Designing a minibinder against a bacterial domain-containing protein

The target is a bacterial protein known only as a domain-containing protein, possibly shown as a single domain: MEKEIVSEIIEMAWDDQTSFNQIEKLHGISEKNVIKLMRRELKPSSFKIWRKRVSGRVSKHENLKNDNG

The starting design is an 81-residue minibinder: QSEKEIVEEIMKDYSDTLEDIAETLGVGDPEIIQEAKIEISKRLIEHIKKKKPLSDRKIIRIIFRILLRLARKKAAKKEKQ

Predicted complex (target, then binder):
């Protein structure tokens, strides 16, 4: 995978208004593979922070319960 | 005990995240990182003074938006040449 594409995926994954579905539509990469890429590319502390934020966010998972708290 | 001390703790906790986002956006230069740290700290202090909640999500959003703005500013300067 080219460096420019990897960087764009990482940027989209950090953006709190971009869903995994949008990343998949644009780059053809599944949620599982985005998580794998982030684990590989981020420092461990950054990955923990990103993973914690993503697991609790409705906008990253469009089909989860819509309970904005 | 002060807003400044709280922000210093946050900046330590998010230092790796700041560096990772900066590298992703092409603004990992030490001078740009220092400018970003100053702007992020100012914004965090304002949130604390106004007693606005600071979650991991809000902190990452502040970091991301400031670094993105600096990356776009850097790209615009390069085009003007």
């Amino acid at each position: 995978m080219e460096k420019e594409i990897v960087s764009e995926i990482i940027e989209m994954a950090w953006d709190d208004q971009t869903s995994f579905n949008q990343i998949e539509k644009l780059h053809g990469i599944s949620e599982k593979n985005v998580i794998k890429l982030m684990r590989r590319e981020l420092k461990p502390s950054s990955f923990k922070i990103w993973r914690k934020r993503v697991s609790g966010r409705v906008s990253k998972h469009e089909n989860l319960k819509n309970d904005n708290g | 005990q002060s807003e400044k001390e709280i922000v210093e703790e946050i900046m330590k906790d998010y230092s790796d995240t700041l560096e990772d986002i900066a590298e992703t956006l092409g603004v990992g230069d030490p001078e740009i990182i220092q400018e970003a740290k100053i702007e992020i700290s100012k914004r965090l202090i304002e949130h604390i003074k106004k007693k606005k909640p600071l979650s991991d999500r809000k902190i990452i959003r502040i970091i991301f938006r400031i670094l993105l703005r600096l990356a776009r500013k850097k790209a615009a300067k390069k085009e003007k040449q």

Every structure and change in binding described here is a prediction, not a measurement.

What verdict would you give I60T+K78E for binding the target? Very favourable; predicted binding rises sharply. In the binder's third helix, I60 lies against target W14, I49 and R53. Threonine keeps the W14 contact and hydrogen-bonds to R53, so a small polar side chain may suit this partly charged patch. Binder position 78 makes no lasting contact either way, though its charge reversal could contribute. Both mutations carry forward.

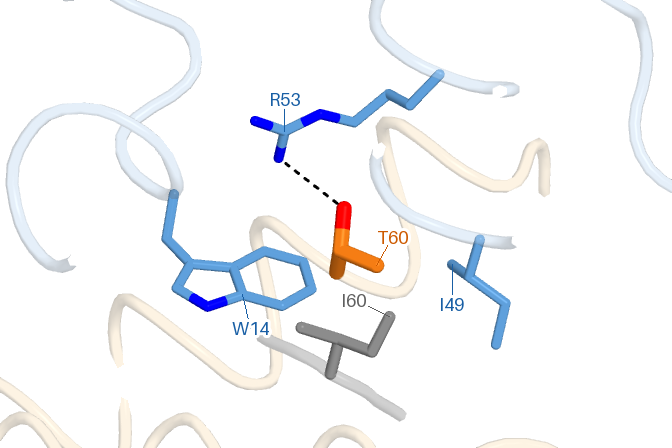
I60T beside target W14, I49 and R53, with the old side chain gray, the new one orange and target residues blue. These views use one predicted model apiece and draw its polar contacts as dashes; the text follows the consensus of the predictions, so the two can differ.

True or false: relative to the running best, L68K+K77R would favor binding. True, according to the prediction. Binder L68, further along the third helix, only grazes target E11, whereas lysine forms a salt bridge with it. Position 77 stays clear of the target, so the new charge pair is the likelier cause. Both mutations join the running best.

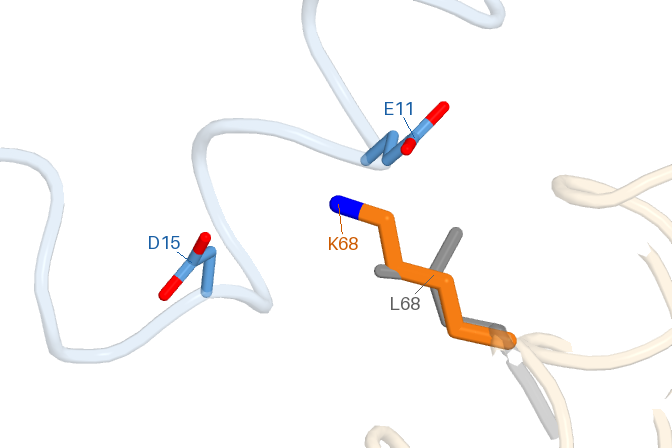
L68K with target E11 and D15.

Should D16N+E19P be considered a downgrade from the running best? Yes, a large predicted downgrade. In the binder's first helix, D16 rests on target K43 and hydrogen-bonds to S45 and S46, while E19 forms a salt bridge with K43. N16 only brushes the serines, and P19 loses contact. Removing both acids near a lysine probably hurts, and proline may also distort the helix.

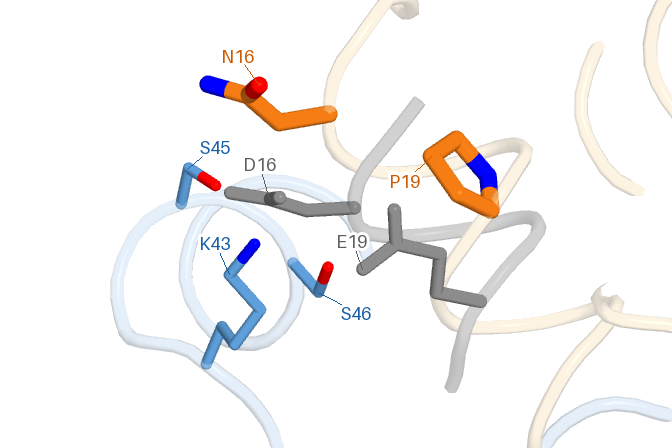
D16N+E19P with target K43, S45 and S46.

After D13L+E19I+I21L+L25I, does the binder bind more or less avidly? Much less avidly, the prediction suggests. All of these sit in the first helix. Binder I19 gives up the salt bridge to target K43, and I25 hardly reaches target E11, where leucine packs. L21 still meets target W14, and position 13 still skims target I49. Contacts from the third helix also fall away, hinting at a looser overall fit, but no single mutation can be blamed.

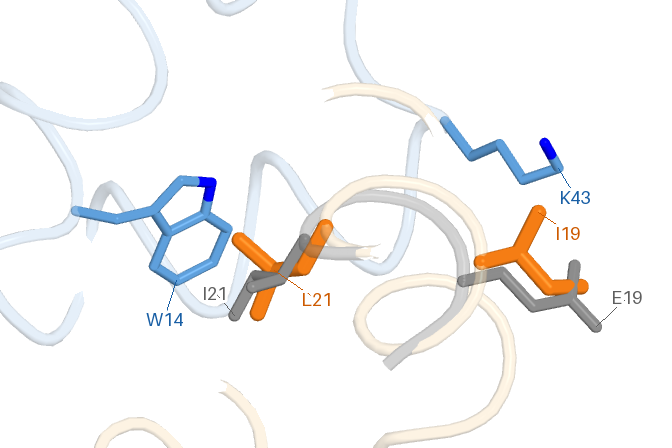
I21L and E19I with target W14 and K43.

Is E19K+I21F expected to keep, gain or lose binding? It is likely to lose a great deal. The variant cannot be placed reliably on the target, so its contacts are unknown. Lysine would put a positive charge near target K43, and phenylalanine may be too bulky for the space against target W14 that binder I21 fills.

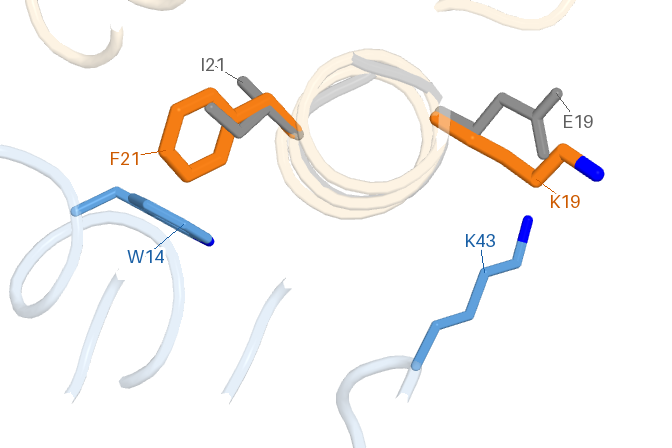
E19K+I21F overlaid on the earlier design's pose, with target W14 and K43.

Is T24A+K51G+D56N+E79A better, worse or the same as the running best? Better, in the prediction. Binder T24 touches target S7, I10 and E11, while the smaller alanine rests on I10 alone. At binder position 56, in the third helix, asparagine trades a salt bridge with target K52 for packing against it and a hydrogen bond to the backbone of target I49. Positions 51 and 79 stay out of contact. The binder shifts, perhaps settling more comfortably, though the credit cannot be divided. The whole set carries forward.

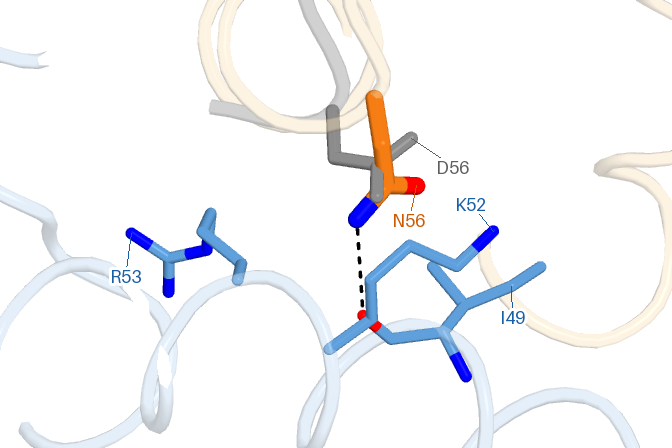
D56N with target I49, K52 and R53.

What verdict would you give I21W+R57D? Very unfavourable; predicted binding drops steeply. No dependable complex emerges. Tryptophan at binder position 21 may crowd target W14, as suspected for phenylalanine. Binder R57 lies along target R53, near target R57, and forms a salt bridge with target D67. Aspartate would relieve the nearby positive charge but could not pair with D67.

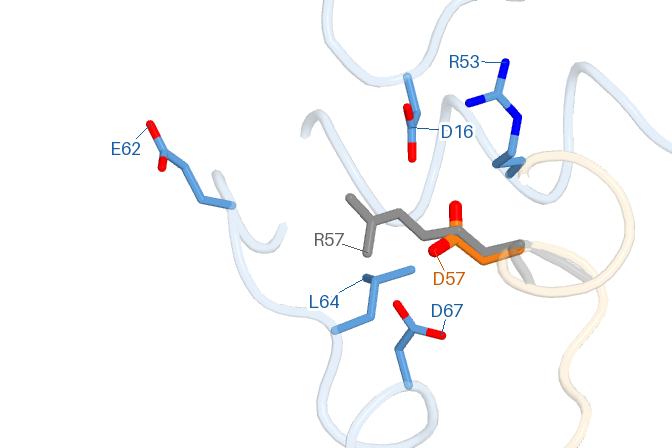
R57D overlaid on the earlier design's pose, with target D16, R53 and D67.

True or false: D20Y+R61N+F64Y+R65Y would favor binding. False; it is predicted to disfavor binding strongly. The variant's placement is uncertain, so only the old contacts offer clues. Binder D20 nestles against target L42, K43 and S46, hydrogen-bonding to the K43 backbone and to S46, an arrangement tyrosine is unlikely to reproduce. The other mutations alter binder F64, which covers target E11, W14 and D15, remove binder R61's salt bridge to target D16, and replace the peripheral R65.

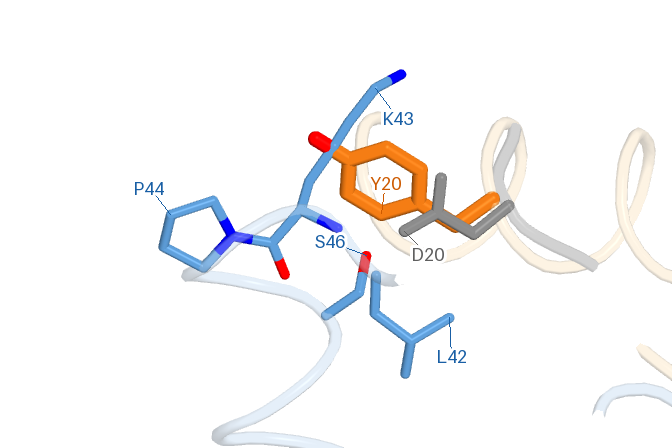
D20Y overlaid on the earlier design's pose, with target L42, K43 and S46.

Would D20E+K52S+N56L+R61N count as a downgrade? No, it is essentially a lateral move in predicted binding. Binder E20 preserves aspartate's hydrogen bonds, suggesting that a longer acid fits. L56 replaces a backbone hydrogen bond with packing on target I49, K52 and R53. N61 loses the salt bridge to target D16 but hydrogen-bonds to target R53, and the binder's loop position 52 makes no contact. Gains and losses may cancel, and the running best stays unchanged.

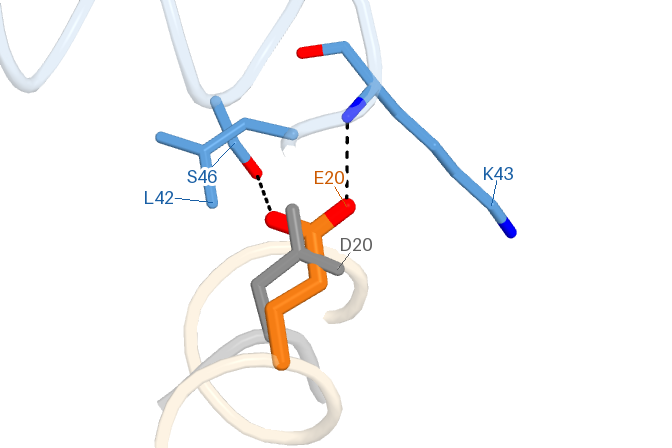
D20E with target L42, K43 and S46.

With Y14H+D16F+E19Q+R57Y, is the target bound more or less avidly? Far less avidly, by prediction. No trustworthy pose is found. The mutations disturb binder Y14's packing on target I49, remove the binder acids D16 and E19 beside target K43, and take away the charge that pairs with target D67. Any of these could matter.

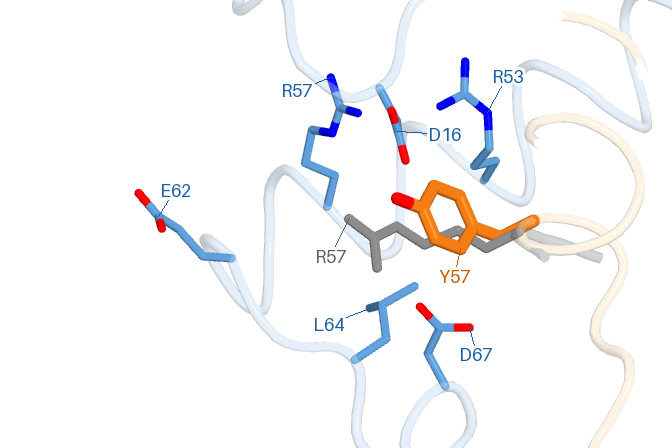
R57Y overlaid on the earlier design's pose, with target R53, R57 and D67.

Should we expect E19F+R57K to keep, gain or lose binding? It is likely to keep it. Binder F19 only grazes target K43, but binder D20 picks up a salt bridge to that lysine, which may compensate. Binder K57 lightly touches target D16, R53 and D67, so arginine's particular contacts seem dispensable when the positive charge remains. Neither mutation is adopted.

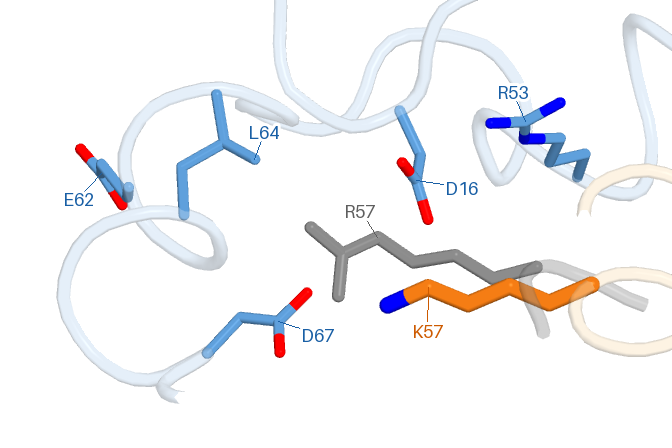
R57K with target D16, R53 and D67.

Is D16T+S55K+R57F+R61M better, worse or the same for binding? Much worse, as modelled. The variant has no reliable position on the target. It removes the binder's aspartate beside target K43, S45 and S46, along with the arginines that pair with target D67 and D16. Lost charge complementarity is a plausible cause, while the effect of S55K, in a binder loop away from steady contact, is unknown.

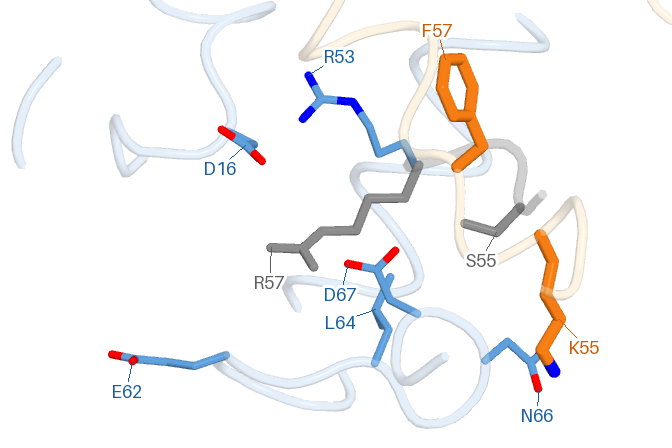
R57F and S55K overlaid on the earlier design's pose, with target D16, R53 and D67.

How would you judge D20I+K58H? Very unfavourable; predicted binding goes far down. The complex is too uncertain to read. Since binder K58 has no lasting target contact, suspicion falls on position 20, where isoleucine cannot make the side-chain hydrogen bonds that aspartate and glutamate offer the target's K43 backbone and S46.

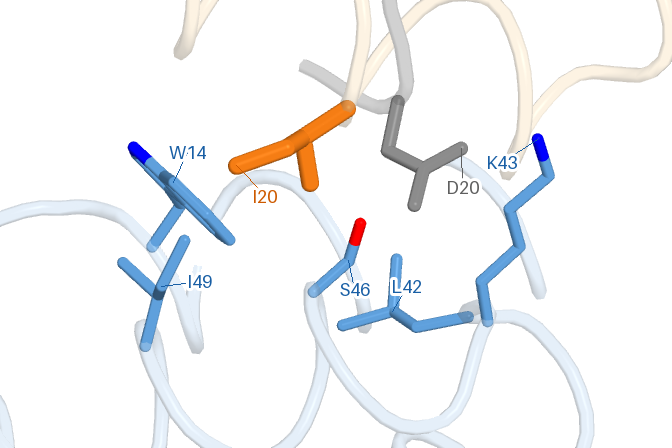
D20I with target L42, K43 and S46.

True or false: D16Q+K52E would favor binding. False; a large loss is predicted. Again no convincing pose appears. Glutamine is longer than binder D16 and uncharged, so it may fit poorly against target K43, S45 and S46. Binder K52 is outside the interface and accepts serine in an earlier round, although reversing its charge could still do harm.

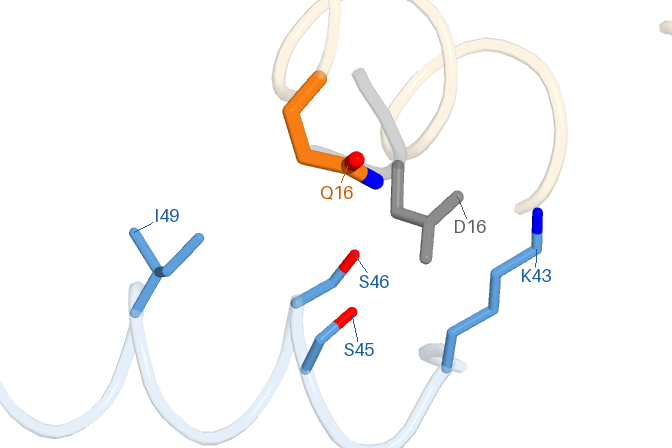
D16Q with target K43, S45 and S46.

Is A24I+L25M+N56A+F64G a downgrade from the running best? Yes, a severe one in the prediction. Binder I24 adds contact with target S7, and M25 still packs on target E11. However, A56 leaves target I49 and K52, and G64 gives up the ring that covers target E11, W14 and D15. The binder shifts, and its D16 loses hold of target K43 and S46. Losing phenylalanine probably costs packing, and glycine tends to weaken a helix.

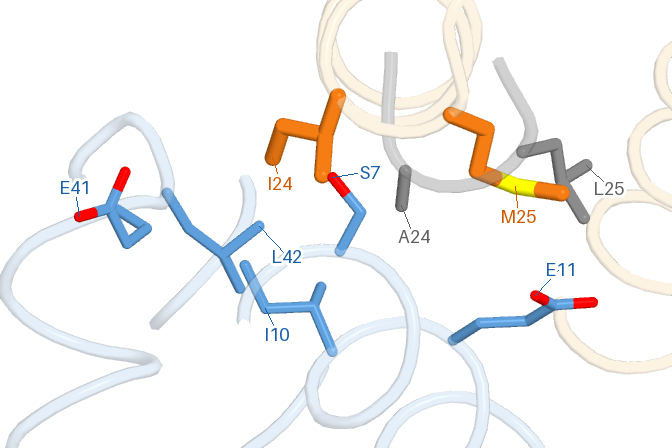
A24I and L25M with target S7, I10 and E11.

After L25F+K52S+P53E+S55A, does the binder hold on more or less avidly? Much less avidly, it is predicted. The variant finds no well-defined placement. Of these binder residues, only L25 touches the target, at E11, where a rigid ring may fit badly. The others lie in a loop, and replacing its proline could change how the helices are presented.

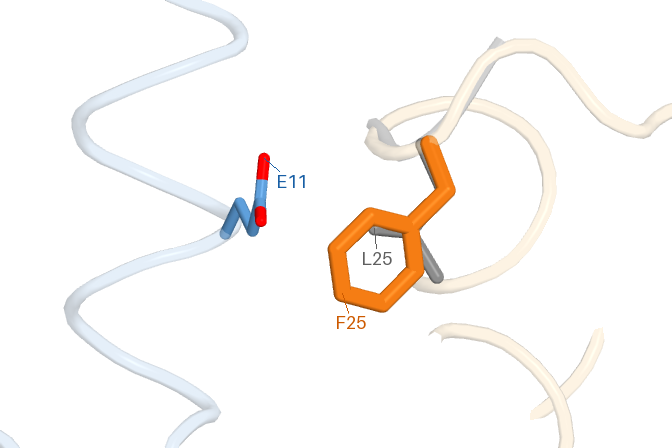
L25F overlaid on the earlier design's pose, with target E11.

Is Y14L+R57W likely to keep, gain or lose binding? A heavy loss is expected. Binder L14 scarcely reaches target I49, where tyrosine packs. Binder W57 lies against target R57 but gives up the R53 contact and the D67 salt bridge. The pose moves, and binder N56 loses target I49 and K52. Either mutation might cause this slippage.

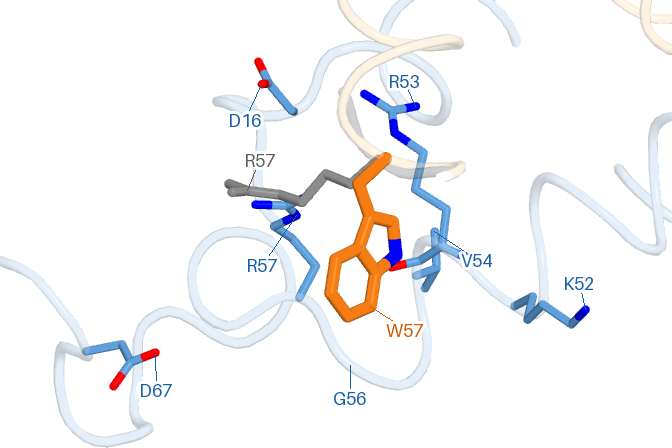
R57W with target R53, R57 and D67.

Is E19K+K58N better, worse or the same as the running best? About the same in predicted binding. Binder K19 loses the salt bridge to target K43, but binder D20 again takes it over, and position 58 stays out of contact. This tolerance points to I21F as the likelier problem in the earlier E19K+I21F round. The running best is retained.

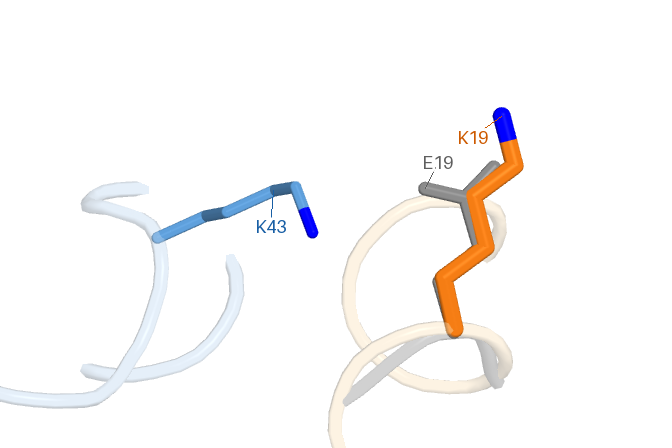
E19K with target K43.

What verdict would you give L25H+S55Y? Unfavourable; predicted binding goes down. Binder H25 packs on target E11 as leucine does, binder A24 gains contact with E11, and Y55 stays clear of the target. These contacts do not explain the decline.

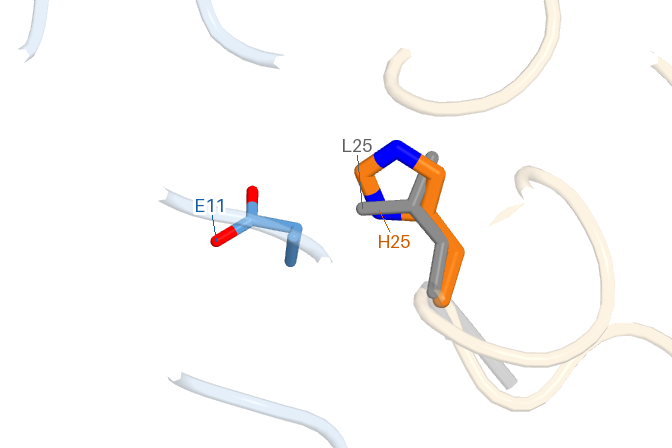
L25H with target E11.

The best design overall combines I60T+K78E, L68K+K77R and T24A+K51G+D56N+E79A. It has a confidently modelled interface and is predicted to bind far better than the start: QSEKEIVEEIMKDYSDTLEDIAEALGVGDPEIIQEAKIEISKRLIEHIKKGKPLSNRKITRIIFRILKRLARKKAAREAKQ

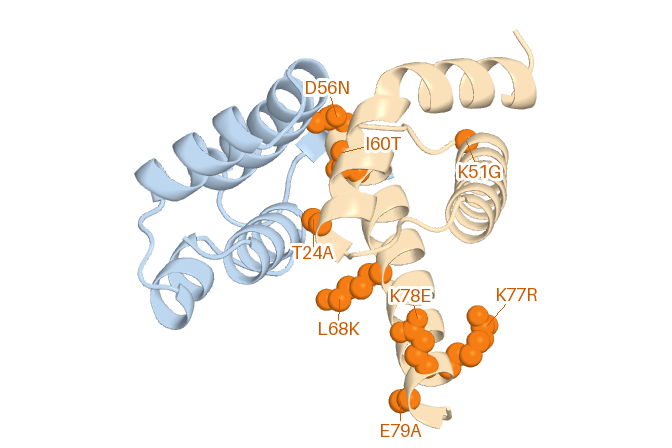
The whole final complex, with the target pale blue, the binder pale orange and side chains that differ from the start as orange spheres.

The predictions favor a binder whose first and third helices surround target W14 with T17, I21, T60 and F64. They favor a modest aliphatic side chain at binder position 21, a small one at 60 and phenylalanine at 64. Threonine's hydrogen bond to target R53 is absent from the final model, so its size may matter more. Nearby, the preferred binder residues are A24 against target I10, L25 against target E11 and Y14 against target I49.

Around this core, the predictions favor acids facing target L42 through S46: aspartate at binder position 16, and aspartate or glutamate at 20. Position 19 is more forgiving, apparently because D20 can take over pairing with target K43. On the third helix, they favor K68 opposite target E11 and arginine or lysine at 57, near target D67. Binder N56 and R61 complete the interface, although leucine and asparagine, respectively, are tolerated there as part of a larger change.

The predictions disfavor variants that replace D16, remove the acid at 20 or the positive charge at 57, put rings at 21 or 25, or introduce proline or glycine into the contacting helices. Because every round changes several residues, these preferences remain inferences from combinations.